Q: What surface does this nanobody cover on the YD repeat-containing protein from Rhodobacterales?

The target, possibly one domain of that protein, is: MSNIWTCDGDAAGEQWMGLFNAAGISRVRKVDREFQWLETILMNPVRTERMIVPAPDPENITELLETGADTYDFTIEQPDGSFERYVGYDRLTGDTTVIDDVVLDNTAYAYDVVNEAGEIVRSREGRQFISRDLRIFLFGESWDKSTPENVFSALPVEFLELGEVGFFPNQPLYDCGATMSSYEVSQ

The starting binder is: QLQLVESGGGLVQAGGSLRLSCTASGFTAFMGWFRQGPGKEREFVASIFRFMGSTNYADSVKGRFTISRDNAKNTLYLQMNSLKSEDTAVYYCAATTSPTGLVATGPDDFDYWGKGTRVTVSS

The predicted pose of the binder on its target:
């Protein structure tokens, strides 16, 4: 279960994305209009990750949508003060998927996460969706490059707006308004 | 600073084969080969992205040369087949750690350079 919302005090194009489980909210991430991971708040216990600004090659949804590809190189400060560098790419596959009457562009991605010693600590590959209207990525499938048979899947099946039956209005921040709920099938 | 060390250059007869290697001291996003022949400008030969197995070749080497990489060893390879006298050059390994697109074919796309390895193709 995921919610997306905006807050009155945030810069234009900034959005919050929340992941909910049976125990409540597990993660909240602030993104800008280019989908840079500005801040992530992990729950139980509360821990914060922050992107180091400016990045050498930040995520760029504008470039992805205009040219069909976007490479990135950015660094996230971990709660313990260590740094993890994300280097990878997103690309449009050329396919679209319609879910609940919403047209999504299909994407493929891969990235490596590099620690301060220059070692690869994890490598992810997968497929996602992008909503042009919301300028967000939506879950699809992902796997570790070394174990591609172990696929994590969280495919969207339904999108809801405020006032629709089944809309999930919960949000962790005051002075904000939820804009969309996403229900997915996890595997 | 990222270090690049080429090896595998030498003298080979036309129609022969040679394999170049380049070891990087750390993470790289793009790696590639450039060459500079006698009295010529440095020219692009081939490049490879860390992801997708994406490769690019100069037209003059397509079908004869194969670029590959081993990310676990930080090593770049160039398999050169059906060599011609026109392939005689100093071959330079190049790399960048921060990509700016899915294709890197110009010298300005690469931040780090090896010292080069000489390839001589005799007729």
């Amino acid at each position: 279960m995921s919610n997306i919302w905006t807050c009155d005090g945030d810069a234009a194009g900034e959005q919050w994305m929340g992941l909910f489980n049976a125990a409540g909210i597990s993660r909240v991430r602030k993104v800008d209009r280019e989908f840079q991971w500005l801040e992530t708040i992990l729950m139980n216990p509360v821990r914060t990750e922050r992107m180091i600004v400016p990045a050498p090659d930040p995520e760029n949804i504008t470039e992805l949508l205009e040219t069909g590809a976007d490479t990135y190189d950015f660094t996230i400060e971990q709660p313990d003060g260590s740094f993890e560098r994300y280097v990878g790419y997103d690309r449009l596959t050329g396919d679209t998927t319609v879910i609940d009457d919403v047209v999504l562009d299909n994407t493929a991605y891969a990235y490596d996460v590099v620690n301060e010693a220059g070692e690869i600590v994890r490598s992810r590959e997968g497929r996602q969706f992008i909503s042009r209207d919301l300028r967000i990525f939506l879950f699809g499938e992902s796997w570790d490059k070394s174990t591609p048979e172990n696929v994590f899947s969280a495919l969207p099946v339904e999108f809801l707006e405020l006032g629709e039956v089944g809309f999930f209005p919960n949000q962790p921040l005051y002075d904000c308004g939820a804009t969309m709920s996403s229900y997915e099938v996890s595997q | 600073q990222l270090q690049l060390v080429e090896s595998g250059g030498g003298l080979v007869q036309a129609g022969g084969s040679l394999r170049l290697s380049c070891t990087a001291s750390g993470f790289t996003a793009f790696m590639g080969w450039f060459r500079q022949g006698p009295g010529k400008e440095r020219e692009f030969v081939a490049s490879i992205f860390r992801f997708m197995g994406s490769t690019n070749y100069a037209d003059s080497v397509k079908g004869r040369f194969t670029i590959s990489r081993d990310n676990a060893k930080n090593t770049l390879y160039l398999q050169m087949n059906s060599l011609k006298s026109e392939d005689t050059a100093v071959y330079y390994c190049a790399a960048t750690t921060s990509p700016t697109g899915l294709v890197a074919t110009g010298p300005d796309d690469f931040d780090y350079w090896g010292k080069g390895t000489r390839v001589t193709v005799s007729s």

A: It covers a patch of strands and neighbouring loops, where hydrophobic and aromatic side chains lie among aspartates. Every structure is a model, and every binding effect is computed from those models rather than measured. Numbering runs sequentially along each chain, with no antibody scheme.

Q: What's the verdict on the binder swaps F49L and F51I?

A: Unfavourable, with weaker predicted binding than the start. Phe49 rests on target Tyr89, while Phe51 spans target Val87 to Tyr89 and Ala110 to Asp112. Removing both rings may leave that patch poorly covered, but the variant's placement is uncertain.

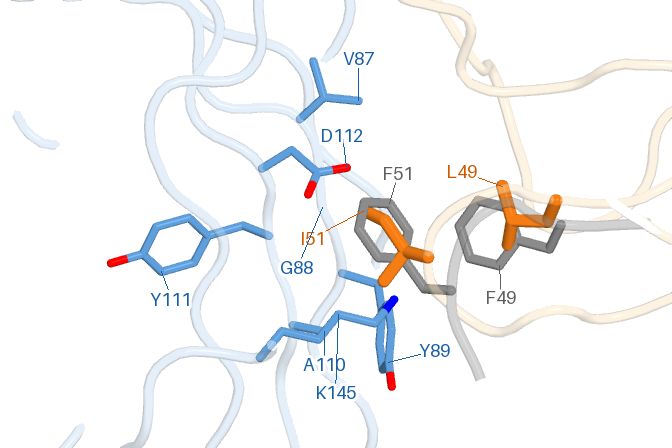
F49L and F51I near target Val87, Tyr89 and Ala110, with old side chains gray, new ones orange and target residues blue. In every panel, a dashed line is a polar contact in that particular model; a bond that most other predictions lack is treated as absent in the text.

Q: True or false: F49M with S98D would outperform the start.

A: False, it's predicted to underperform. Ser98 hydrogen-bonds to target Asp73, which might repel an aspartate, and methionine lacks the ring that meets target Tyr89. With no reliable pose, neither swap can be singled out.

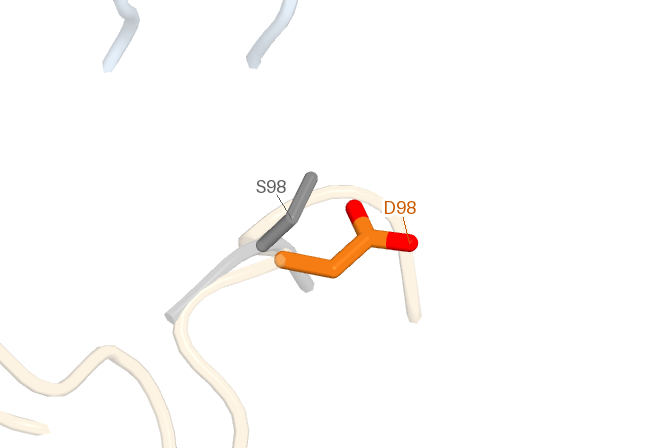
S98D, with the old binder laid onto the new pose and no target residue near enough to draw.

Q: Does R50Y with S98T improve predicted binding, or is it a liability?

A: It's a predicted liability. Tyrosine cannot keep Arg50's salt bridge to target Asp112, and threonine adds bulk beside target Asp73. Either could matter, though the new contacts are unclear.

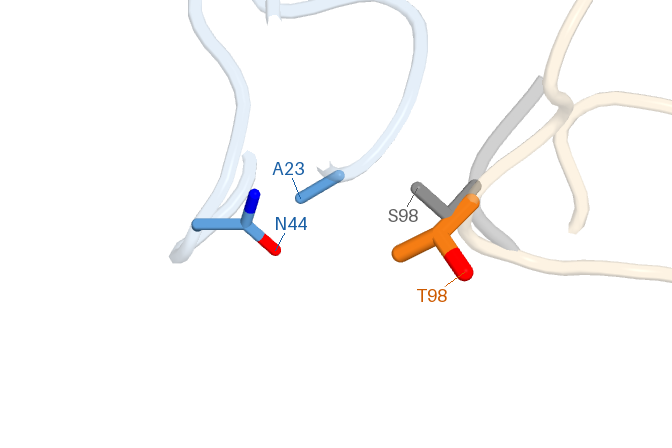
S98T near target Ala23 and Asn44, with the old binder laid onto the new pose.

Q: What's the verdict on T100K with L102F?

A: Favourable: modelled binding improves, and this becomes the working design. Phe102 keeps leucine's contacts with target Ala69, Thr71 and Tyr89 and adds Asp70, while binder Phe49 now reaches target Thr71. Lys100, like the threonine, only grazes target Asp57 and Thr71, though its charge may suit the acidic surroundings. The gain belongs to the pair.

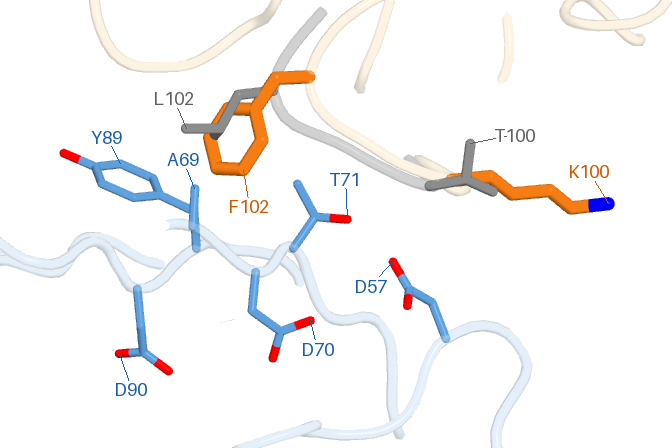
T100K and L102F near target Asp57, Ala69, Asp70, Thr71 and Tyr89.

Q: True or false: P99A with G101A would outperform the working design.

A: False, it's expected to fall far behind. Pro99 sits against target Thr71 and Val87, and Gly101's backbone hydrogen-bonds to that threonine. Proline's rigidity and glycine's freedom may both shape this loop, but the variant can't be placed with confidence.

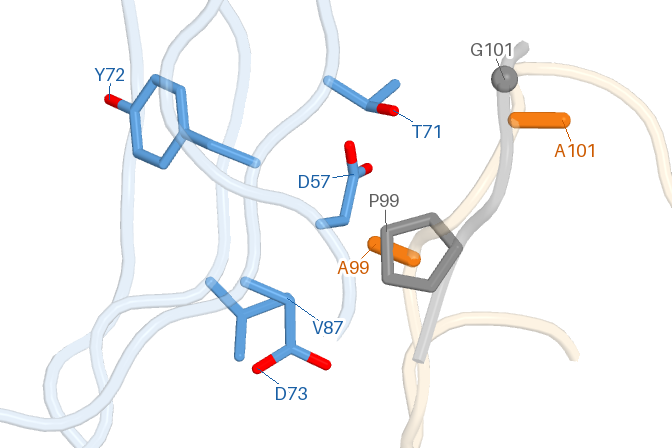
P99A and G101A near target Thr71, Asp73 and Val87.

Q: Do F51M and S98N help, or are they a liability?

A: They're a large predicted liability. Flexible methionine may cover the strands less well than Phe51's flat ring, and asparagine may disturb the hydrogen bond to target Asp73. No dependable pose confirms either idea.

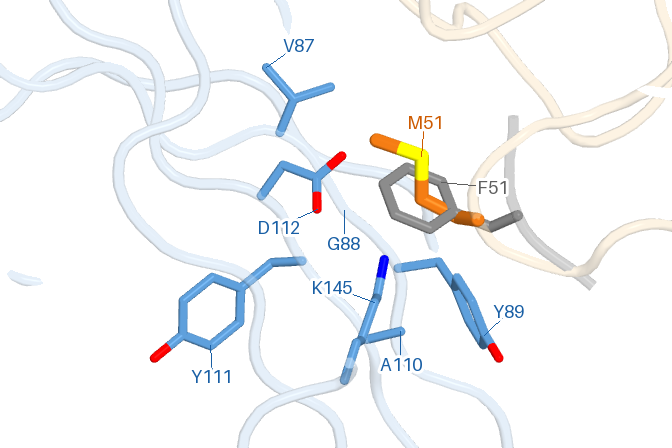
F51M near target Val87, Tyr89, Ala110 and Asp112.

Q: What's the verdict on F51R alone?

A: Unfavourable, with far weaker computed binding. Phe51 lies on a largely hydrophobic patch that includes target Val87, Tyr89 and Ala110, where burying a charge is probably costly. Where the arginine ends up is unresolved.

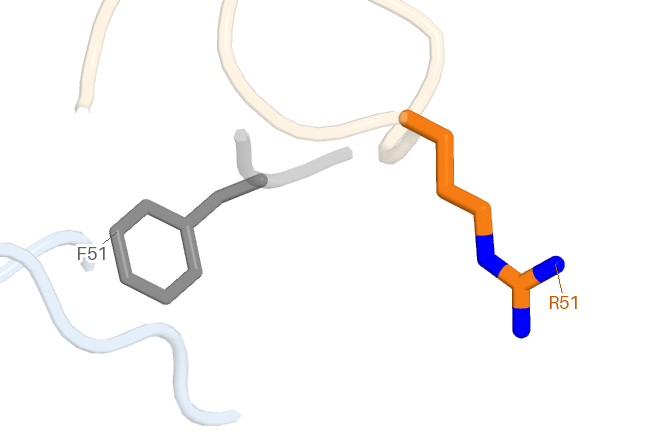
F51R, with the old binder laid onto the new pose and no target residue within drawing range.

Q: True or false: F27L would beat the working design.

A: False, it's predicted to do much worse. Phe27 nestles against target Val87, Asp112, Val114 and Ile120. Leucine gives no trustworthy pose, but the loss suggests that being hydrophobic isn't enough here.

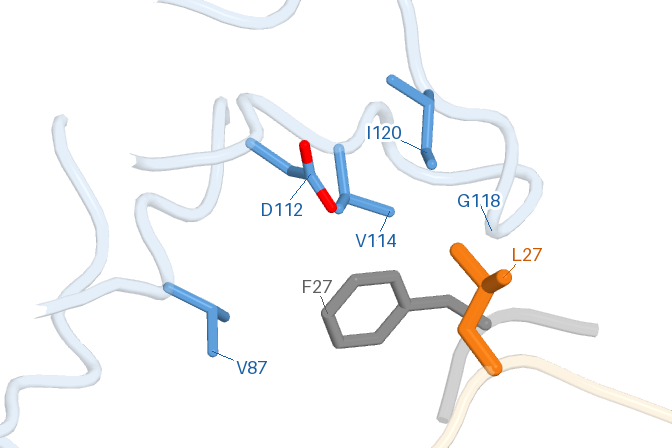
F27L near target Val87, Asp112, Val114 and Ile120.

Q: Is F27V an improvement or a liability?

A: It's a severe liability in the predictions. Valine is shorter still and probably can't span the same four target residues. Its placement is also doubtful, but both swaps point to a need for the ring's size or shape.

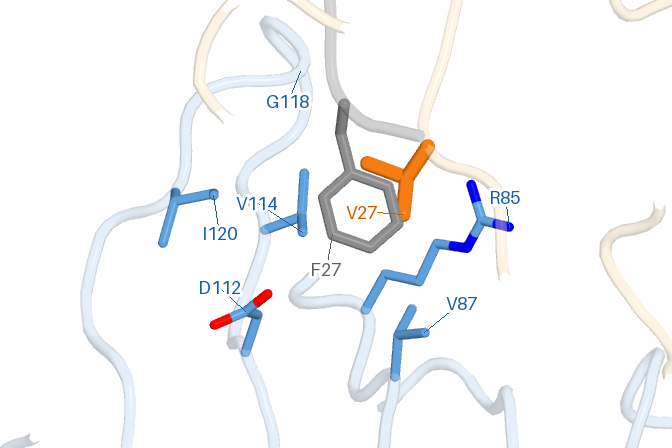
F27V near target Arg85, Val87, Val114 and Ile120.

Q: What's the verdict on P99N?

A: Unfavourable: expected binding drops sharply. This trial isolates Pro99, whose ring meets target Thr71 and Val87. Polar asparagine plausibly gives up both that fit and the backbone restraint, though its own contacts can't be read reliably.

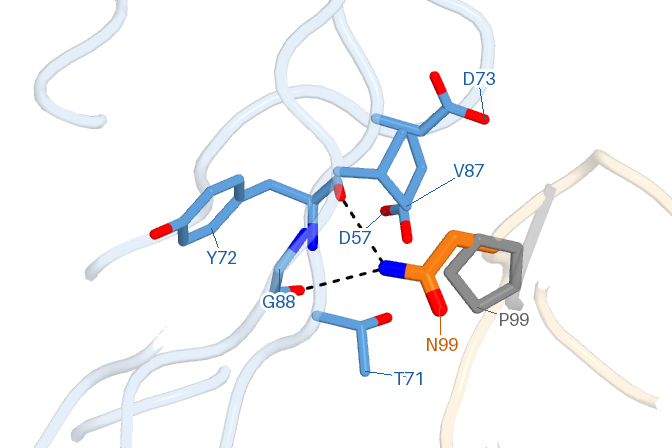
P99N near target Thr71, Tyr72, Asp73 and Val87.

Q: True or false: S98R with F102M would outperform the working design.

A: False, its modelled binding is weaker. Arg98 trades serine's hydrogen bond to target Asp73 for a salt bridge and touches target Pro56, but it also approaches the like charge of target Arg85. Binder Thr97 loses its hydrogen bond to that arginine, and Met102 lacks phenylalanine's contact with target Asp70. Together these costs seem to outweigh the salt bridge.

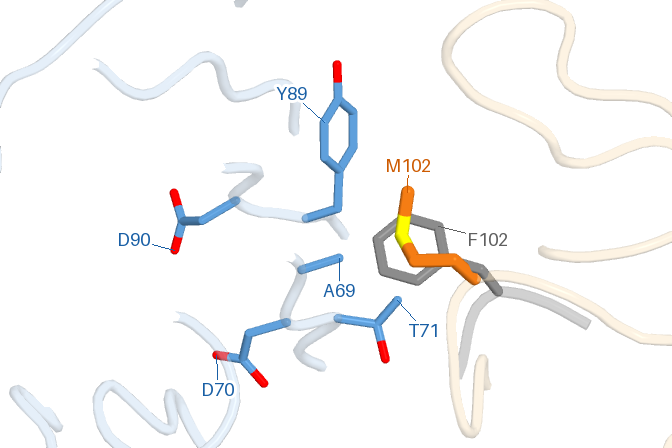
F102M near target Ala69, Asp70, Thr71 and Tyr89.

Q: Does S98D with P99Q help, or is it a liability?

A: It's a major predicted liability. It puts an acid where serine bonds to target Asp73 and removes the proline that meets target Thr71 and Val87. Both could hurt, although no convincing pose emerges.

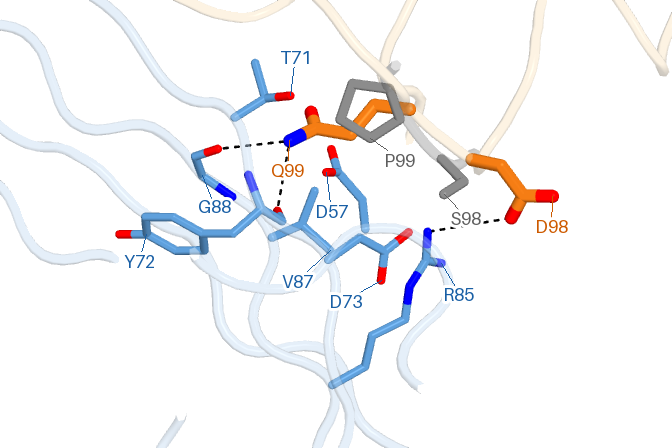
S98D and P99Q near target Thr71, Asp73, Arg85 and Val87.

Q: What's the verdict on F27Y with F51I?

A: Favourable: predicted binding improves, and both swaps join the working design. Tyr27 keeps the ring's contacts and adds a hydrogen bond to target Asp112. Ile51 covers less than phenylalanine but holds target Val87, Tyr89 and Ala110, and gains a backbone hydrogen bond to target Lys145. Binder Ser98 also settles against target Asp73.

The pair wins despite losing Arg50's salt bridge to target Asp112 and Thr97's bond to target Arg85. Since F51I fares worse alongside F49L, its value may depend on its neighbours.

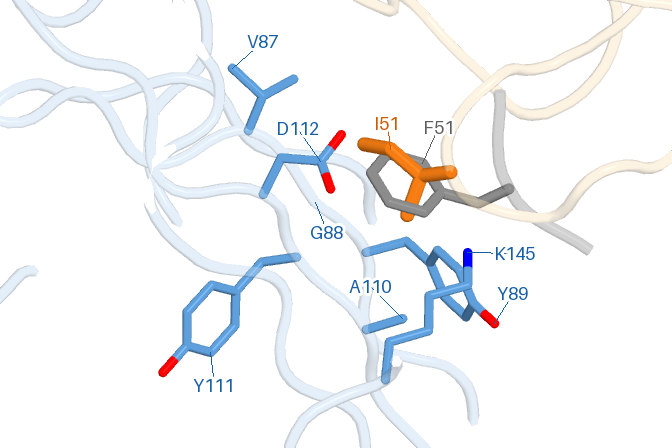
F51I near target Val87, Tyr89, Ala110 and Lys145.

Q: True or false: F102L would outperform this working design.

A: True, it's predicted to bind better, so leucine is carried forward. Leu102 keeps target Ala69 and Tyr89, leaves Asp70 and Thr71, and reaches Arg91. Binder Ile51 gains contact with target Gly88, and binder Pro99 a backbone hydrogen bond to target Thr71, so the smaller side chain may let the loop seat better. Lys100 might therefore explain the earlier paired gain, though the surrounding residues now differ.

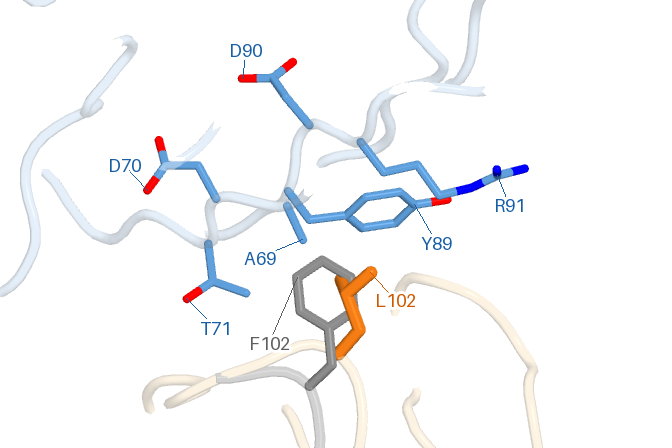
F102L near target Ala69, Thr71, Tyr89 and Arg91.

Q: Is Y27T with I51Q an improvement or a liability?

A: It's a large liability for computed binding. The binder adopts a different pose, with Thr27 only brushing target Val46 and Gln51 lying against target Ile41 and Val46. Making both positions polar and non-aromatic probably removes its hold around target Val87.

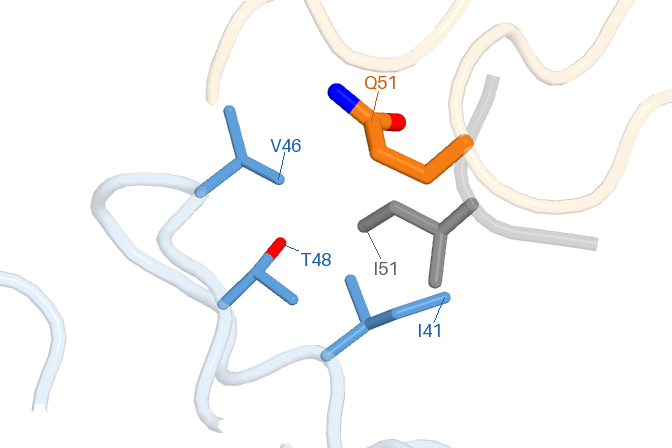
I51Q near target Ile41, Val46 and Thr48, with the old binder laid onto the new pose.

Q: Which design ranks highest overall?

A: The one carrying F27Y, F51I and T100K, with leucine at 102 as in the start. Its predicted binding is far better than the start's, and its interface is modelled with confidence.

Its sequence is: QLQLVESGGGLVQAGGSLRLSCTASGYTAFMGWFRQGPGKEREFVASIFRIMGSTNYADSVKGRFTISRDNAKNTLYLQMNSLKSEDTAVYYCAATTSPKGLVATGPDDFDYWGKGTRVTVSS

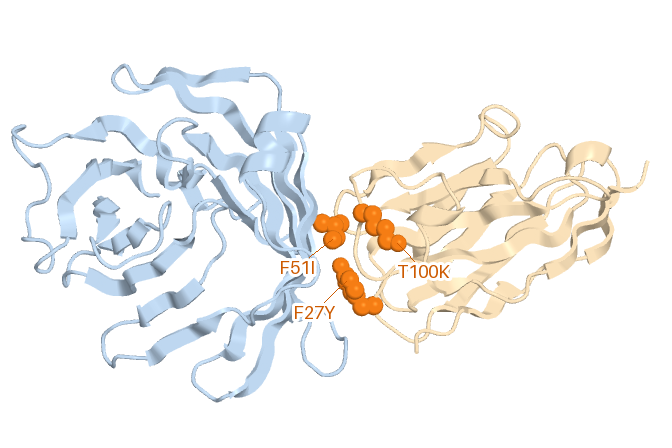
The whole final complex, with the target pale blue, the binder pale orange and side chains that differ from the start as orange spheres.

Q: So what does this target want from a binder?

A: The predictions favour hydrophobic cover over target Val87 and Tyr89, edged with hydrogen bonds. Binder position 27 suits an aromatic ring, with tyrosine also bonding to target Asp112. Position 51 suits a hydrophobe, with isoleucine doing well alongside Tyr27. Proline is favoured at 99, and leucine beats phenylalanine at 102 in the final setting.

The best design also keeps Phe49 and Met52 on target Tyr89, Ser98 bonded to target Asp73, and Lys100, though no trial isolates any of them. The predictions argue against smaller aliphatic residues at 27, arginine at 51 and replacing Pro99. They also counsel caution at Ser98, since every pair of swaps that changes it fares worse.